The target is a DUF5615 family PIN-like protein from Archaea, possibly a single domain of it: MTVKFFLDENIPNSSVKALRDMGYEVEHARTAGFKGSSDDEIAKYAKEQKAILVSRDLDFGNILWYPEGSHHGVLIIRLPYDYTADQITKKLKEFVEKIEVENLVGHITILELGRYRMREI

The starting binder is a nanobody (VHH): QVQLVESGGGLVQAGDSLRLSCAASGRTSSIIGSGWFRQALGKEREFVAVIDQKGVDTYYTDSVKGRFTISRDNAKNTVYLQMNSLKPEDTAVYYCARSNEFPDDGVFYASEVDYWGQGTQVTVSS

Co-folded model of the target and the binder:
């Protein structure tokens, strides 16, 4: 497993263990020293680390704000607001188990209820 | 751009088997849903089967469950539809479908398909 993940503050901490148990390198913004950091700082760090940025913030998928070359790949979680941390972690784990994770590189990927979609940057 | 080449259609008798193939070339890294639709004469194009990138999830329309199997060979960028126990009502033009979306709820609409094959005729005589 060569893909690295960087989890934004709005992704549950339990997702760190779930992805590490699958064999991935994973950092979380809170424990990597980025608590309260701007979205720009988060995106820059994830790119420097060649990590897939995982976030609930749709702005990371906005090409006007984050044009080609601004990140290494983004996975945006669009699950209902009433989902618990365990539910979010479970969906993320299930998704990562069934895709070619290397294809997240260079893409904006959106995970929703009942559907996921992928676009080249 | 993605180019799709279908093969394997033909005329068979009820109870026979056919295997459809759909090879993809071009920029395929964003394709995460692959499958088949069919269109019988005088009817709308209908979903038949879909498979994800790793072949973990597959979904079928009810009328083909147990008889049809979708599979893939990622080294060849090819998706297959094995059609067993064919019936006259399976007669249709079968279209390869590829999408940047995957219907994780098993409901795949033609409007969600990004690339279509040219179609291959399957005719099942009684």
């Amino acid at each position: 497993m060569t893909v690295k993940f960087f989890l934004d503050e709005n992704i549950p901490n339990s997702s760190v263990k779930a992805l590490r148990d699958m064999g991935y390198e994973v950092e979380h913004a809170r424990t990597a020293g980025f608590k309260g950091s701007s979205d720009d700082e988060i995106a820059k760090y994830a790119k420097e680390q060649k990590a897939i940025l995982v976030s609930r913030d749709l702005d990371f998928g906005n090409i006007l704000w984050y044009p080609e070359g601004s990140h290494h790949g983004v996975l945006i979680i669009r699950l209902p607001y009433d989902y618990t941390a365990d539910q979010i972690t479970k969906k993320l784990k299930e998704f990562v188990e069934k895709i070619e994770v290397e294809n997240l590189v260079g893409h904006i990927t959106i995970l929703e209820l009942g559907r996921y979609r992928m676009r080249e940057i | 751009q993605v180019q799709l080449v279908e093969s394997g259609g033909g005329l068979v008798q009820a109870g026979d088997s056919l295997r459809l193939s759909c090879a993809a070339s071009g920029r395929t890294s964003s394709i995460i849903g692959s499958g088949w639709f069919r269109q019988a004469l005088g009817k709308e194009r209908e979903f038949v089967a879909v498979i994800d990138q790793k072949g973990v999830d597959t979904y079928y329309t009810d009328s083909v469950k147990g008889r049809f199997t979708i599979s893939r060979d990622n080294a060849k960028n090819t998706v297959y539809l094995q059609m067993n126990s064919l019936k006259p009502e399976d007669t249709a033009v079968y279209y390869c479908a590829r999408s940047n979306e995957f219907p994780d709820d098993g409901v795949f609409y033609a409007s969600e398909v990004d690339y279509w094959g040219q179609g291959t005729q399957v005719t099942v005589s009684s």

The site lies near the target's C-terminus. It takes in the strand from Arg115 to Glu120, the loop around Gly114, the strand residue His107, and the end of a helix and the loop after it, from Lys98 to Glu100. Both chains are numbered sequentially, so nanobody positions follow no antibody numbering scheme. Every structure and binding outcome described here comes from a prediction model, not from measurement.

In the starting complex, the binder's CDR3 runs along the target strand, pairing the backbones of Asn100 with Met118, Phe102 with Tyr116, and Asp104 and Asp105 with Gly114. CDR1 reaches the target's His107 and Glu120, while CDR2 lies against Lys98 to Glu100. Each mutant is compared with the parent, meaning the best design up to that point, which is initially the starting nanobody.

Pro103→Phe, in CDR3, is a poorer predicted binder than the parent. The proline only grazes the target's Gly114 and Arg115, whereas the phenylalanine rests against Arg115. The binder also gains hydrogen bonds from Ser29 to the target's His107 and from Asn74 to its Glu100. However, nearby Asp105 loses its backbone bond and packing with Gly114, along with its salt bridge to Arg115. The new contacts apparently do not make up for that loss.

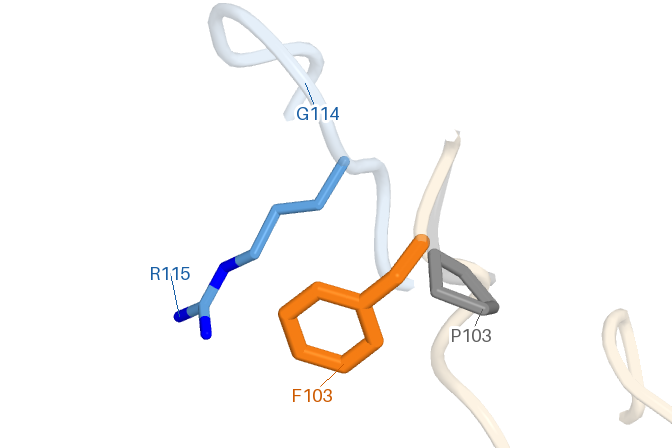
Pro103→Phe beside the target's Gly114 and Arg115, with the old side chain in gray, the new one in orange and target residues in blue. These views use one predicted model apiece and draw its polar contacts as dashes; the description keeps to bonds found in a majority of the models.

Asp105→Thr, further along CDR3, scores below the parent. The aspartate lies against the target's Gly114, bonds to its backbone and pairs with the positive charge of Arg115. Threonine is neutral and cannot form that salt bridge. The model finds no reliable placement for this mutant, so its new contacts are unknown.

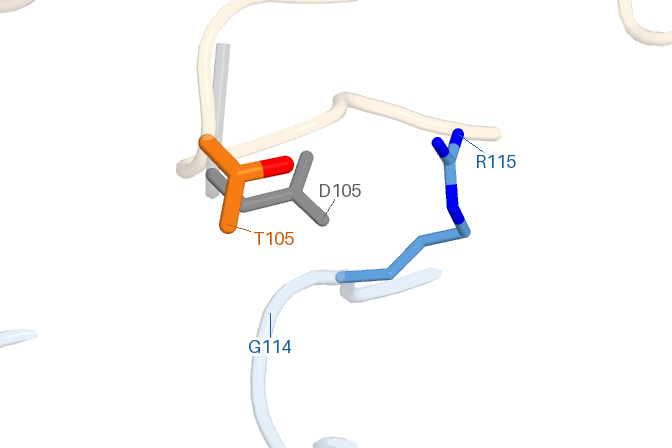
Asp105→Thr with the target's Gly114 and Arg115.

With Ser29→Met in CDR1, the nanobody is less likely to bind, by the model. The serine hydroxyl forms a hydrogen bond to the target's Glu120, while the methionine leans on the target's Asn103 instead. A small polar side chain seems to suit this spot better than a long nonpolar one.

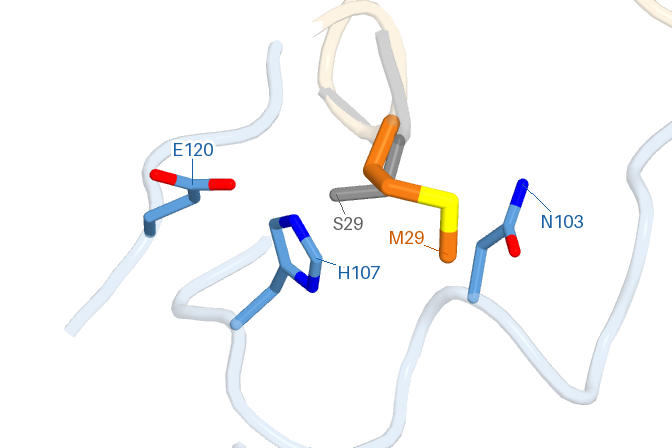
Ser29→Met among the target's Asn103, His107 and Glu120.

Asp105→Gln scores far below the parent. Glutamine can form hydrogen bonds, but it is longer than aspartate and has no charge to offer the target's Arg115. The predicted complex is too uncertain to show what becomes of the contacts with Gly114 and Arg115.

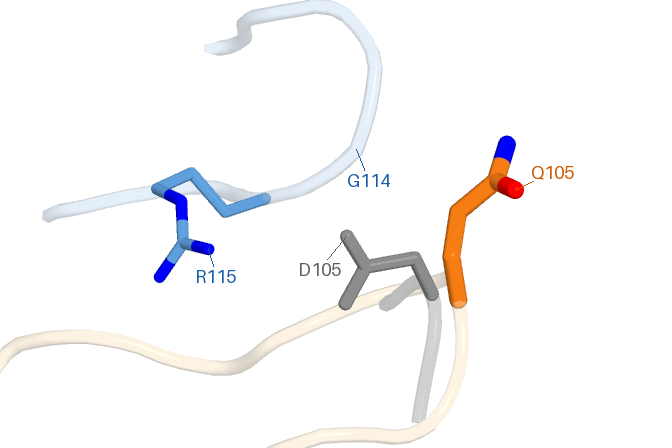
Asp105→Gln near Gly114 and Arg115 of the target.

Asp105→Glu is also a much poorer predicted binder. This replacement keeps the negative charge and adds just one methylene group, yet the model cannot dock the mutant with confidence. Charge alone is therefore not enough. The short reach of aspartate, or the loop shape it supports beside the target's Gly114, probably matters too.

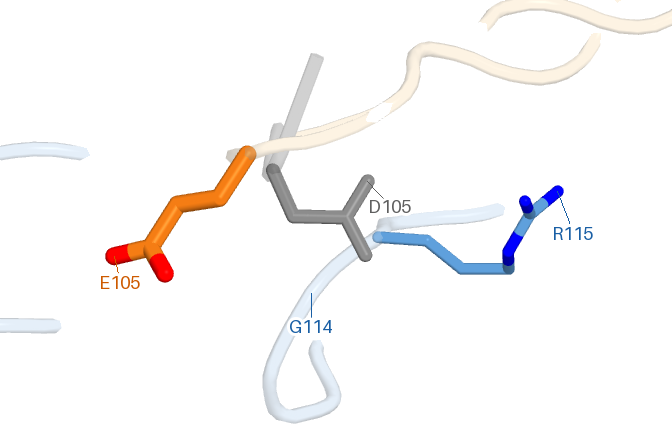
Asp105→Glu alongside the target's Gly114 and Arg115.

The model rates Asp105→Pro as far less likely to bind. Proline removes the carboxylate that meets the target's Arg115, lacks a backbone NH and restricts how the loop can bend. Any of these could upset the pairing with Gly114, but no dependable structure emerges to tell them apart.

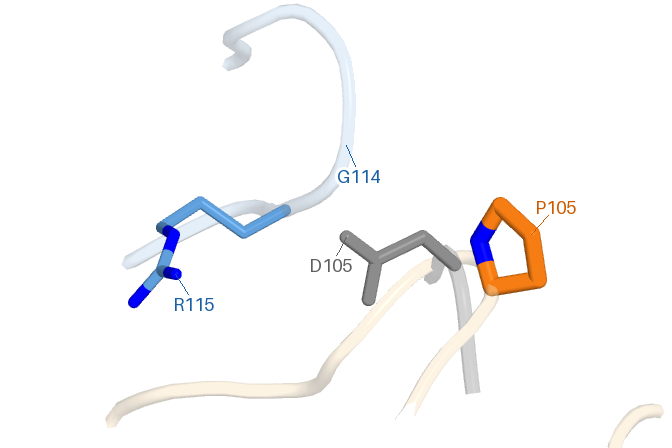
Asp105→Pro, shown with target residues Gly114 and Arg115.

Ile32→Thr, in CDR1, scores about level with the parent, which stays in place. The isoleucine sits on the target's Tyr116, Arg117 and Met118. Threonine keeps Tyr116 and Met118 but gives up Arg117, while the binder's Glu101 picks up packing on Arg115. Both side chains branch at the beta carbon, and that shared shape may be why the smaller, more polar one is tolerated.

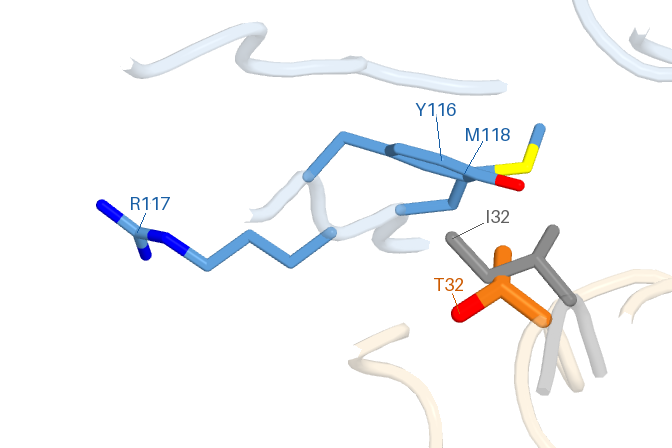
Ile32→Thr against the target's Tyr116, Arg117 and Met118.

Ile32→His makes a far poorer predicted binder. A flat, polar ring replaces the compact branched group that lies on the target's Tyr116 to Met118. The ring may fit badly in that space, although the mutant's position on the target is too uncertain to confirm this.

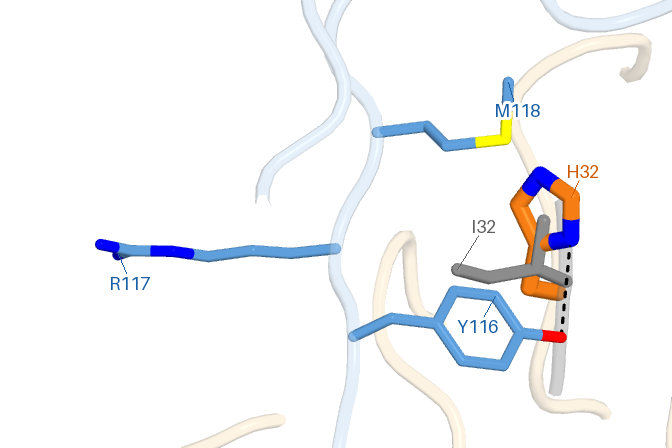
Ile32→His with Tyr116, Arg117 and Met118 of the target.

Pro103→Leu falls far below the parent in the predictions. The proline makes only slight contact with the target's Gly114 and Arg115, so lost contacts hardly explain the drop, and the leucine mutant has no trustworthy pose to inspect. One possibility is that proline helps hold CDR3 in shape and leucine offers nothing to compensate.

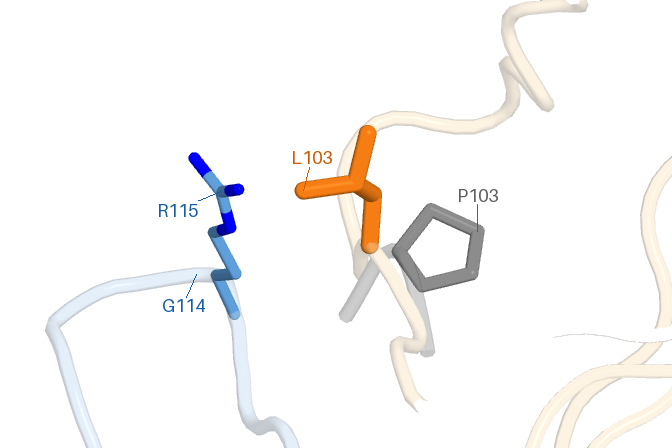
Pro103→Leu next to the target's Gly114 and Arg115.

In CDR2, Lys54→Ile leaves the nanobody much less likely to bind, by the model. The lysine stretches across the target's Lys98, Ile99 and Glu100 and forms a hydrogen bond to the backbone of Ile99. Isoleucine is shorter and has no polar tip. The mutant is not confidently placed, but the result suggests that nonpolar packing alone does not satisfy this loop of the target.

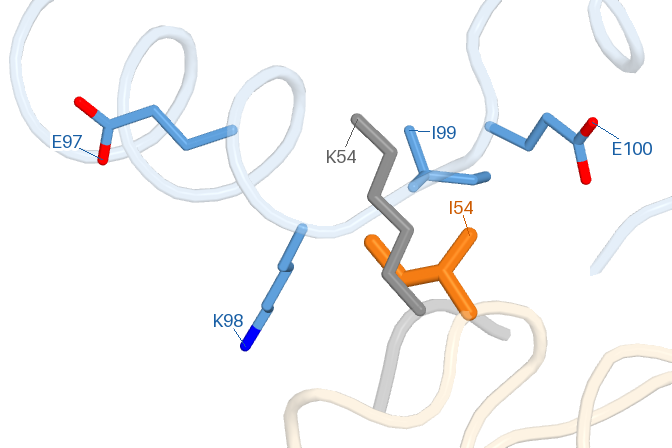
Lys54→Ile by the target's Glu97, Lys98, Ile99 and Glu100.

Gln53→Asn, also in CDR2, scores far below the parent. The glutamine lies on the target's Glu100 and bonds to its backbone. Asparagine carries the same amide on a shorter stem and may fail to reach, though the model gives no firm structure in which to check.

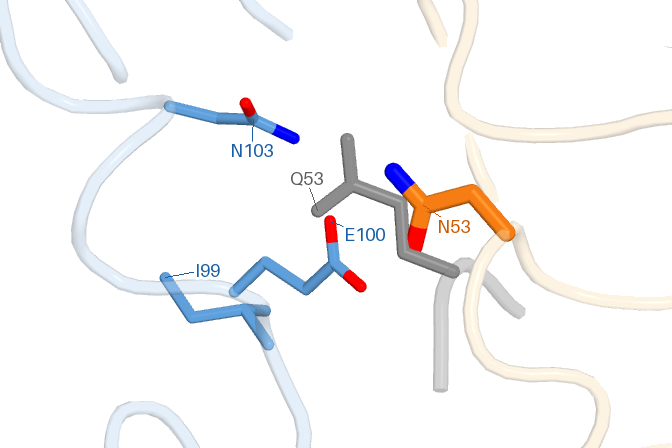
Gln53→Asn with the target's Ile99, Glu100 and Asn103.

Glu101→Thr, in CDR3, is a better predicted binder and becomes the parent. The glutamate packs on the target's Arg117 without forming a salt bridge, whereas the threonine packs on both Arg115 and Arg117. An acid might look like the natural partner for these arginines, but its charge appears to contribute little here. Threonine also favors extended backbone, which may help a residue lying between Asn100 and Phe102, both paired with the target strand.

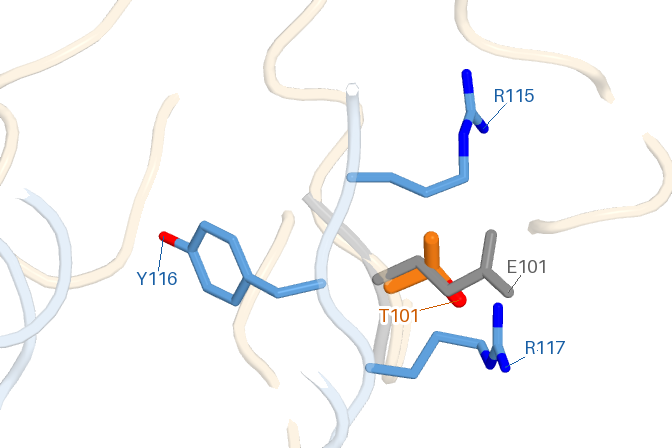
Glu101→Thr beside the target's Arg115, Tyr116 and Arg117.

Asp105→Gln, now on the parent carrying Thr101, is again far less likely to bind, by the model. The aspartate still holds the target's Gly114 and Arg115 in this parent, and the glutamine mutant again has no settled placement. Thr101 does not make position 105 tolerant of this longer, neutral side chain.

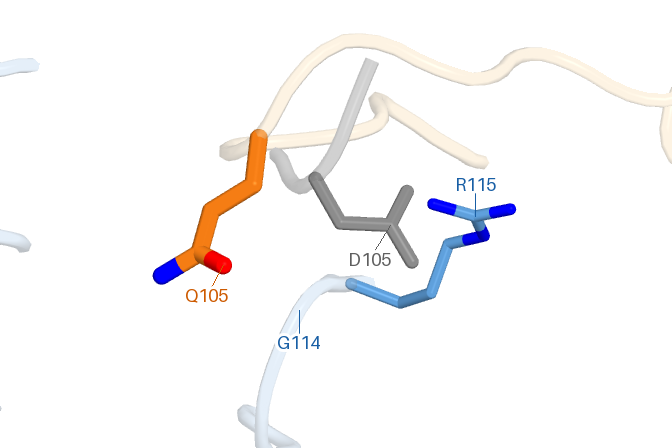
Asp105→Gln in the Thr101 parent, with the target's Gly114 and Arg115.

Asp105→Lys is a far poorer predicted binder too. It puts a long, positively charged side chain where the aspartate pairs with the target's Arg115. Repulsion is plausible but cannot be seen without a credible complex. Since even glutamate fares badly here, losing the particular geometry of aspartate may be reason enough.

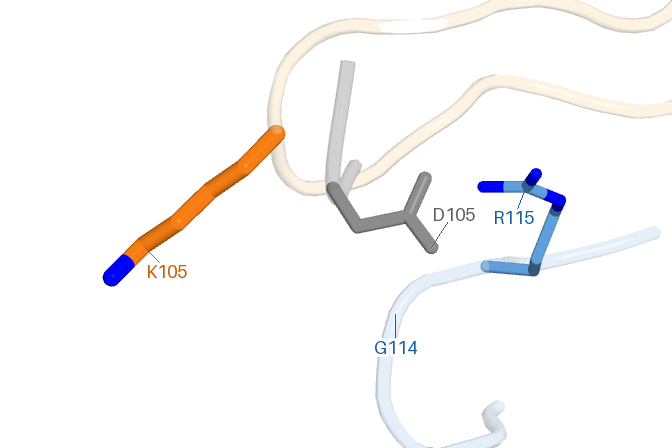
Asp105→Lys near the target's Gly114 and Arg115.

Asp104→Phe, in CDR3, scores above the parent and is carried forward together with Thr101. The aspartate forms a salt bridge with the target's Lys98 and lies against Gly114, bonding to its backbone. Phenylalanine gives up the salt bridge but keeps the backbone bond, and packs on the target's Phe95, Lys98, Gly114, Arg115 and Tyr116. Aromatic rings and the hydrocarbon stems of lysine and arginine make a good setting for a nonpolar ring. Filling this space between helix and strand is probably worth more than the charge pair.

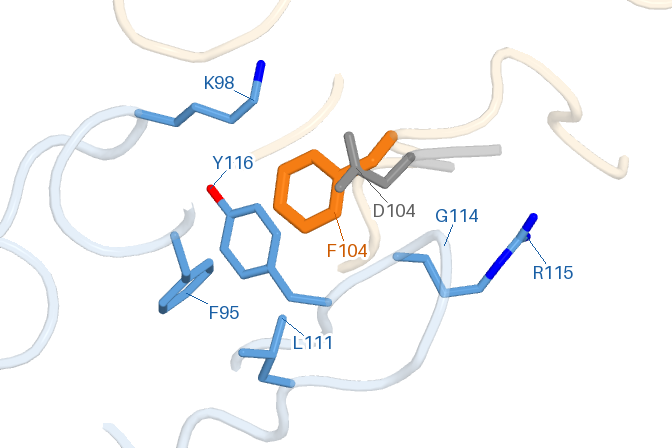
Asp104→Phe among the target's Phe95, Lys98, Leu111, Gly114, Arg115 and Tyr116.

Asp52→His, in CDR2, is much less likely to bind than this parent, by the model. The aspartate has no consistent contact with the target, and the histidine gains a hydrogen bond to Tyr116. Elsewhere, though, the binder loses the Arg27 salt bridge to Glu120, the Ser30 bond to His107 and a bond this parent makes from Gln53 to the target's Asn103. The binder's Phe104 now touches the target's Glu94, and Asp105 comes close to that same negative charge. These scattered changes suggest that the larger ring shifts the whole nanobody, at a cost well beyond the value of the new bond.

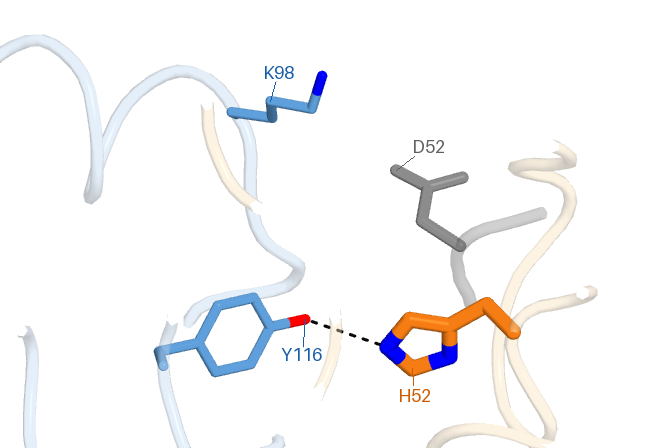
Asp52→His with the target's Lys98 and Tyr116.

Ile32→Glu scores below the parent. The glutamate still packs on the target's Tyr116 and Met118 and adds a hydrogen bond to Tyr116, but it loses the isoleucine's contact with Arg117. The binder's Lys54 gains a salt bridge to Glu100 while losing its packing on Ile99, and the Gln53 bond to Asn103 disappears. The binder's Asn100 takes over from Thr101 on Arg117 and adds a bond to the Met118 backbone. Threonine at position 32 also loses Arg117 without penalty, so the likelier problem is a longer, charged group on a largely nonpolar patch.

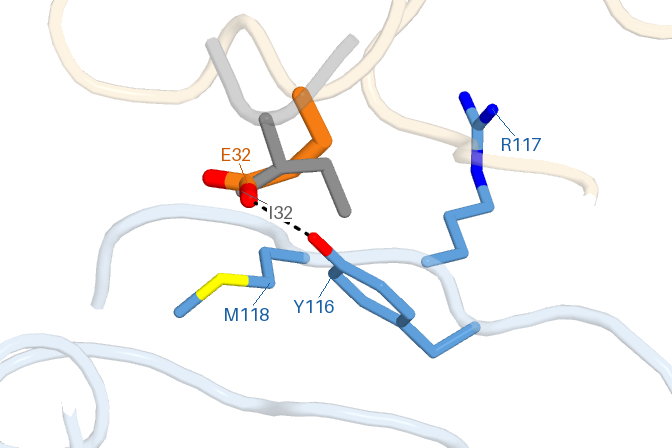
Ile32→Glu against the target's Tyr116, Arg117 and Met118.

Pro103→Tyr is more likely to bind, by the model, and replaces the parent. Where proline just brushes the target's Gly114 and Arg115, tyrosine both packs on Arg115 and forms a hydrogen bond to it. As with phenylalanine at this position, the binder's Ser29 gains a bond to His107, and Asp105 loses its contacts with Gly114 and Arg115. The added bond to Arg115 may be what makes the exchange worthwhile. However, phenylalanine and leucine are tested only without Thr101 and Phe104, so the difference cannot be assigned to the hydroxyl alone.

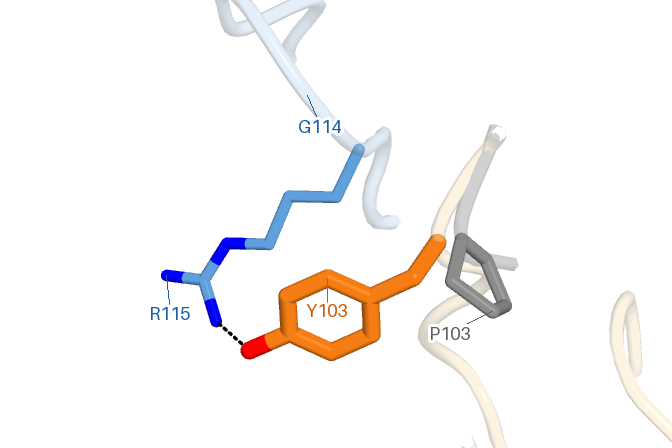
Pro103→Tyr beside the target's Gly114 and Arg115.

The best design overall is Glu101→Thr/Pro103→Tyr/Asp104→Phe. It is a far better predicted binder than the starting nanobody, and the model is confident of its interface.

Its sequence is: QVQLVESGGGLVQAGDSLRLSCAASGRTSSIIGSGWFRQALGKEREFVAVIDQKGVDTYYTDSVKGRFTISRDNAKNTVYLQMNSLKPEDTAVYYCARSNTFYFDGVFYASEVDYWGQGTQVTVSS

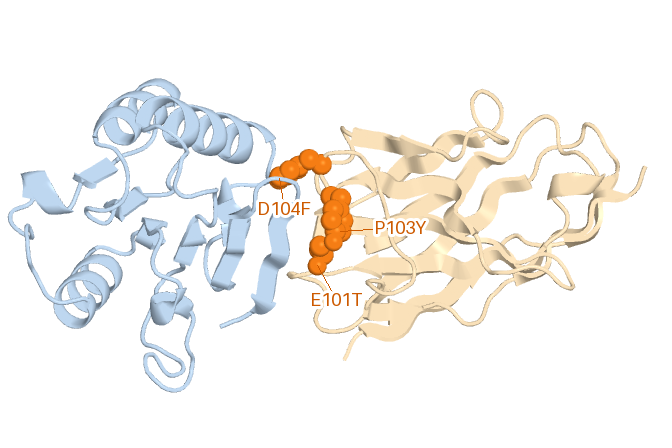
The whole final complex, with the target in pale blue, the binder in pale orange and the side chains that differ from the start as orange spheres.

For this target, the predictions favor a CDR3 that pairs its backbone with the exposed strand and covers the side chains around it. The binder's Asn100, Phe102 and Phe104 supply the backbone bonds to Met118, Tyr116 and Gly114. Position 104 does well with an aromatic ring, which in the final complex touches the target's Phe95, Lys98, Leu111, Gly114, Arg115 and Tyr116. The target's Arg115 is best served by threonine packing at 101 and a hydrogen-bonding tyrosine ring at 103, with the binder's Glu112 providing a salt bridge.

Around that core, the model prefers a compact, branched residue at 32, isoleucine or threonine, over the target's Tyr116 and Met118. It favors a small hydroxyl at 29, which joins Ser30 and Arg27 in holding the target's His107 and Glu120. In CDR2, it favors a long side chain with a polar tip at 54 for the backbone of Glu97 and Ile99, while Asp57 pairs with the target's Lys98.

The predictions argue against methionine at 29, histidine or glutamate at 32, histidine at 52, asparagine at 53 and isoleucine at 54, and, at least in the starting loop, leucine or phenylalanine at 103. Aspartate is the cautious choice at 105, since every replacement tried there scores lower. Neither Asp105 nor Gln53 makes a steady target contact in the final design, however, and whether they remain as sensitive in that setting is untested.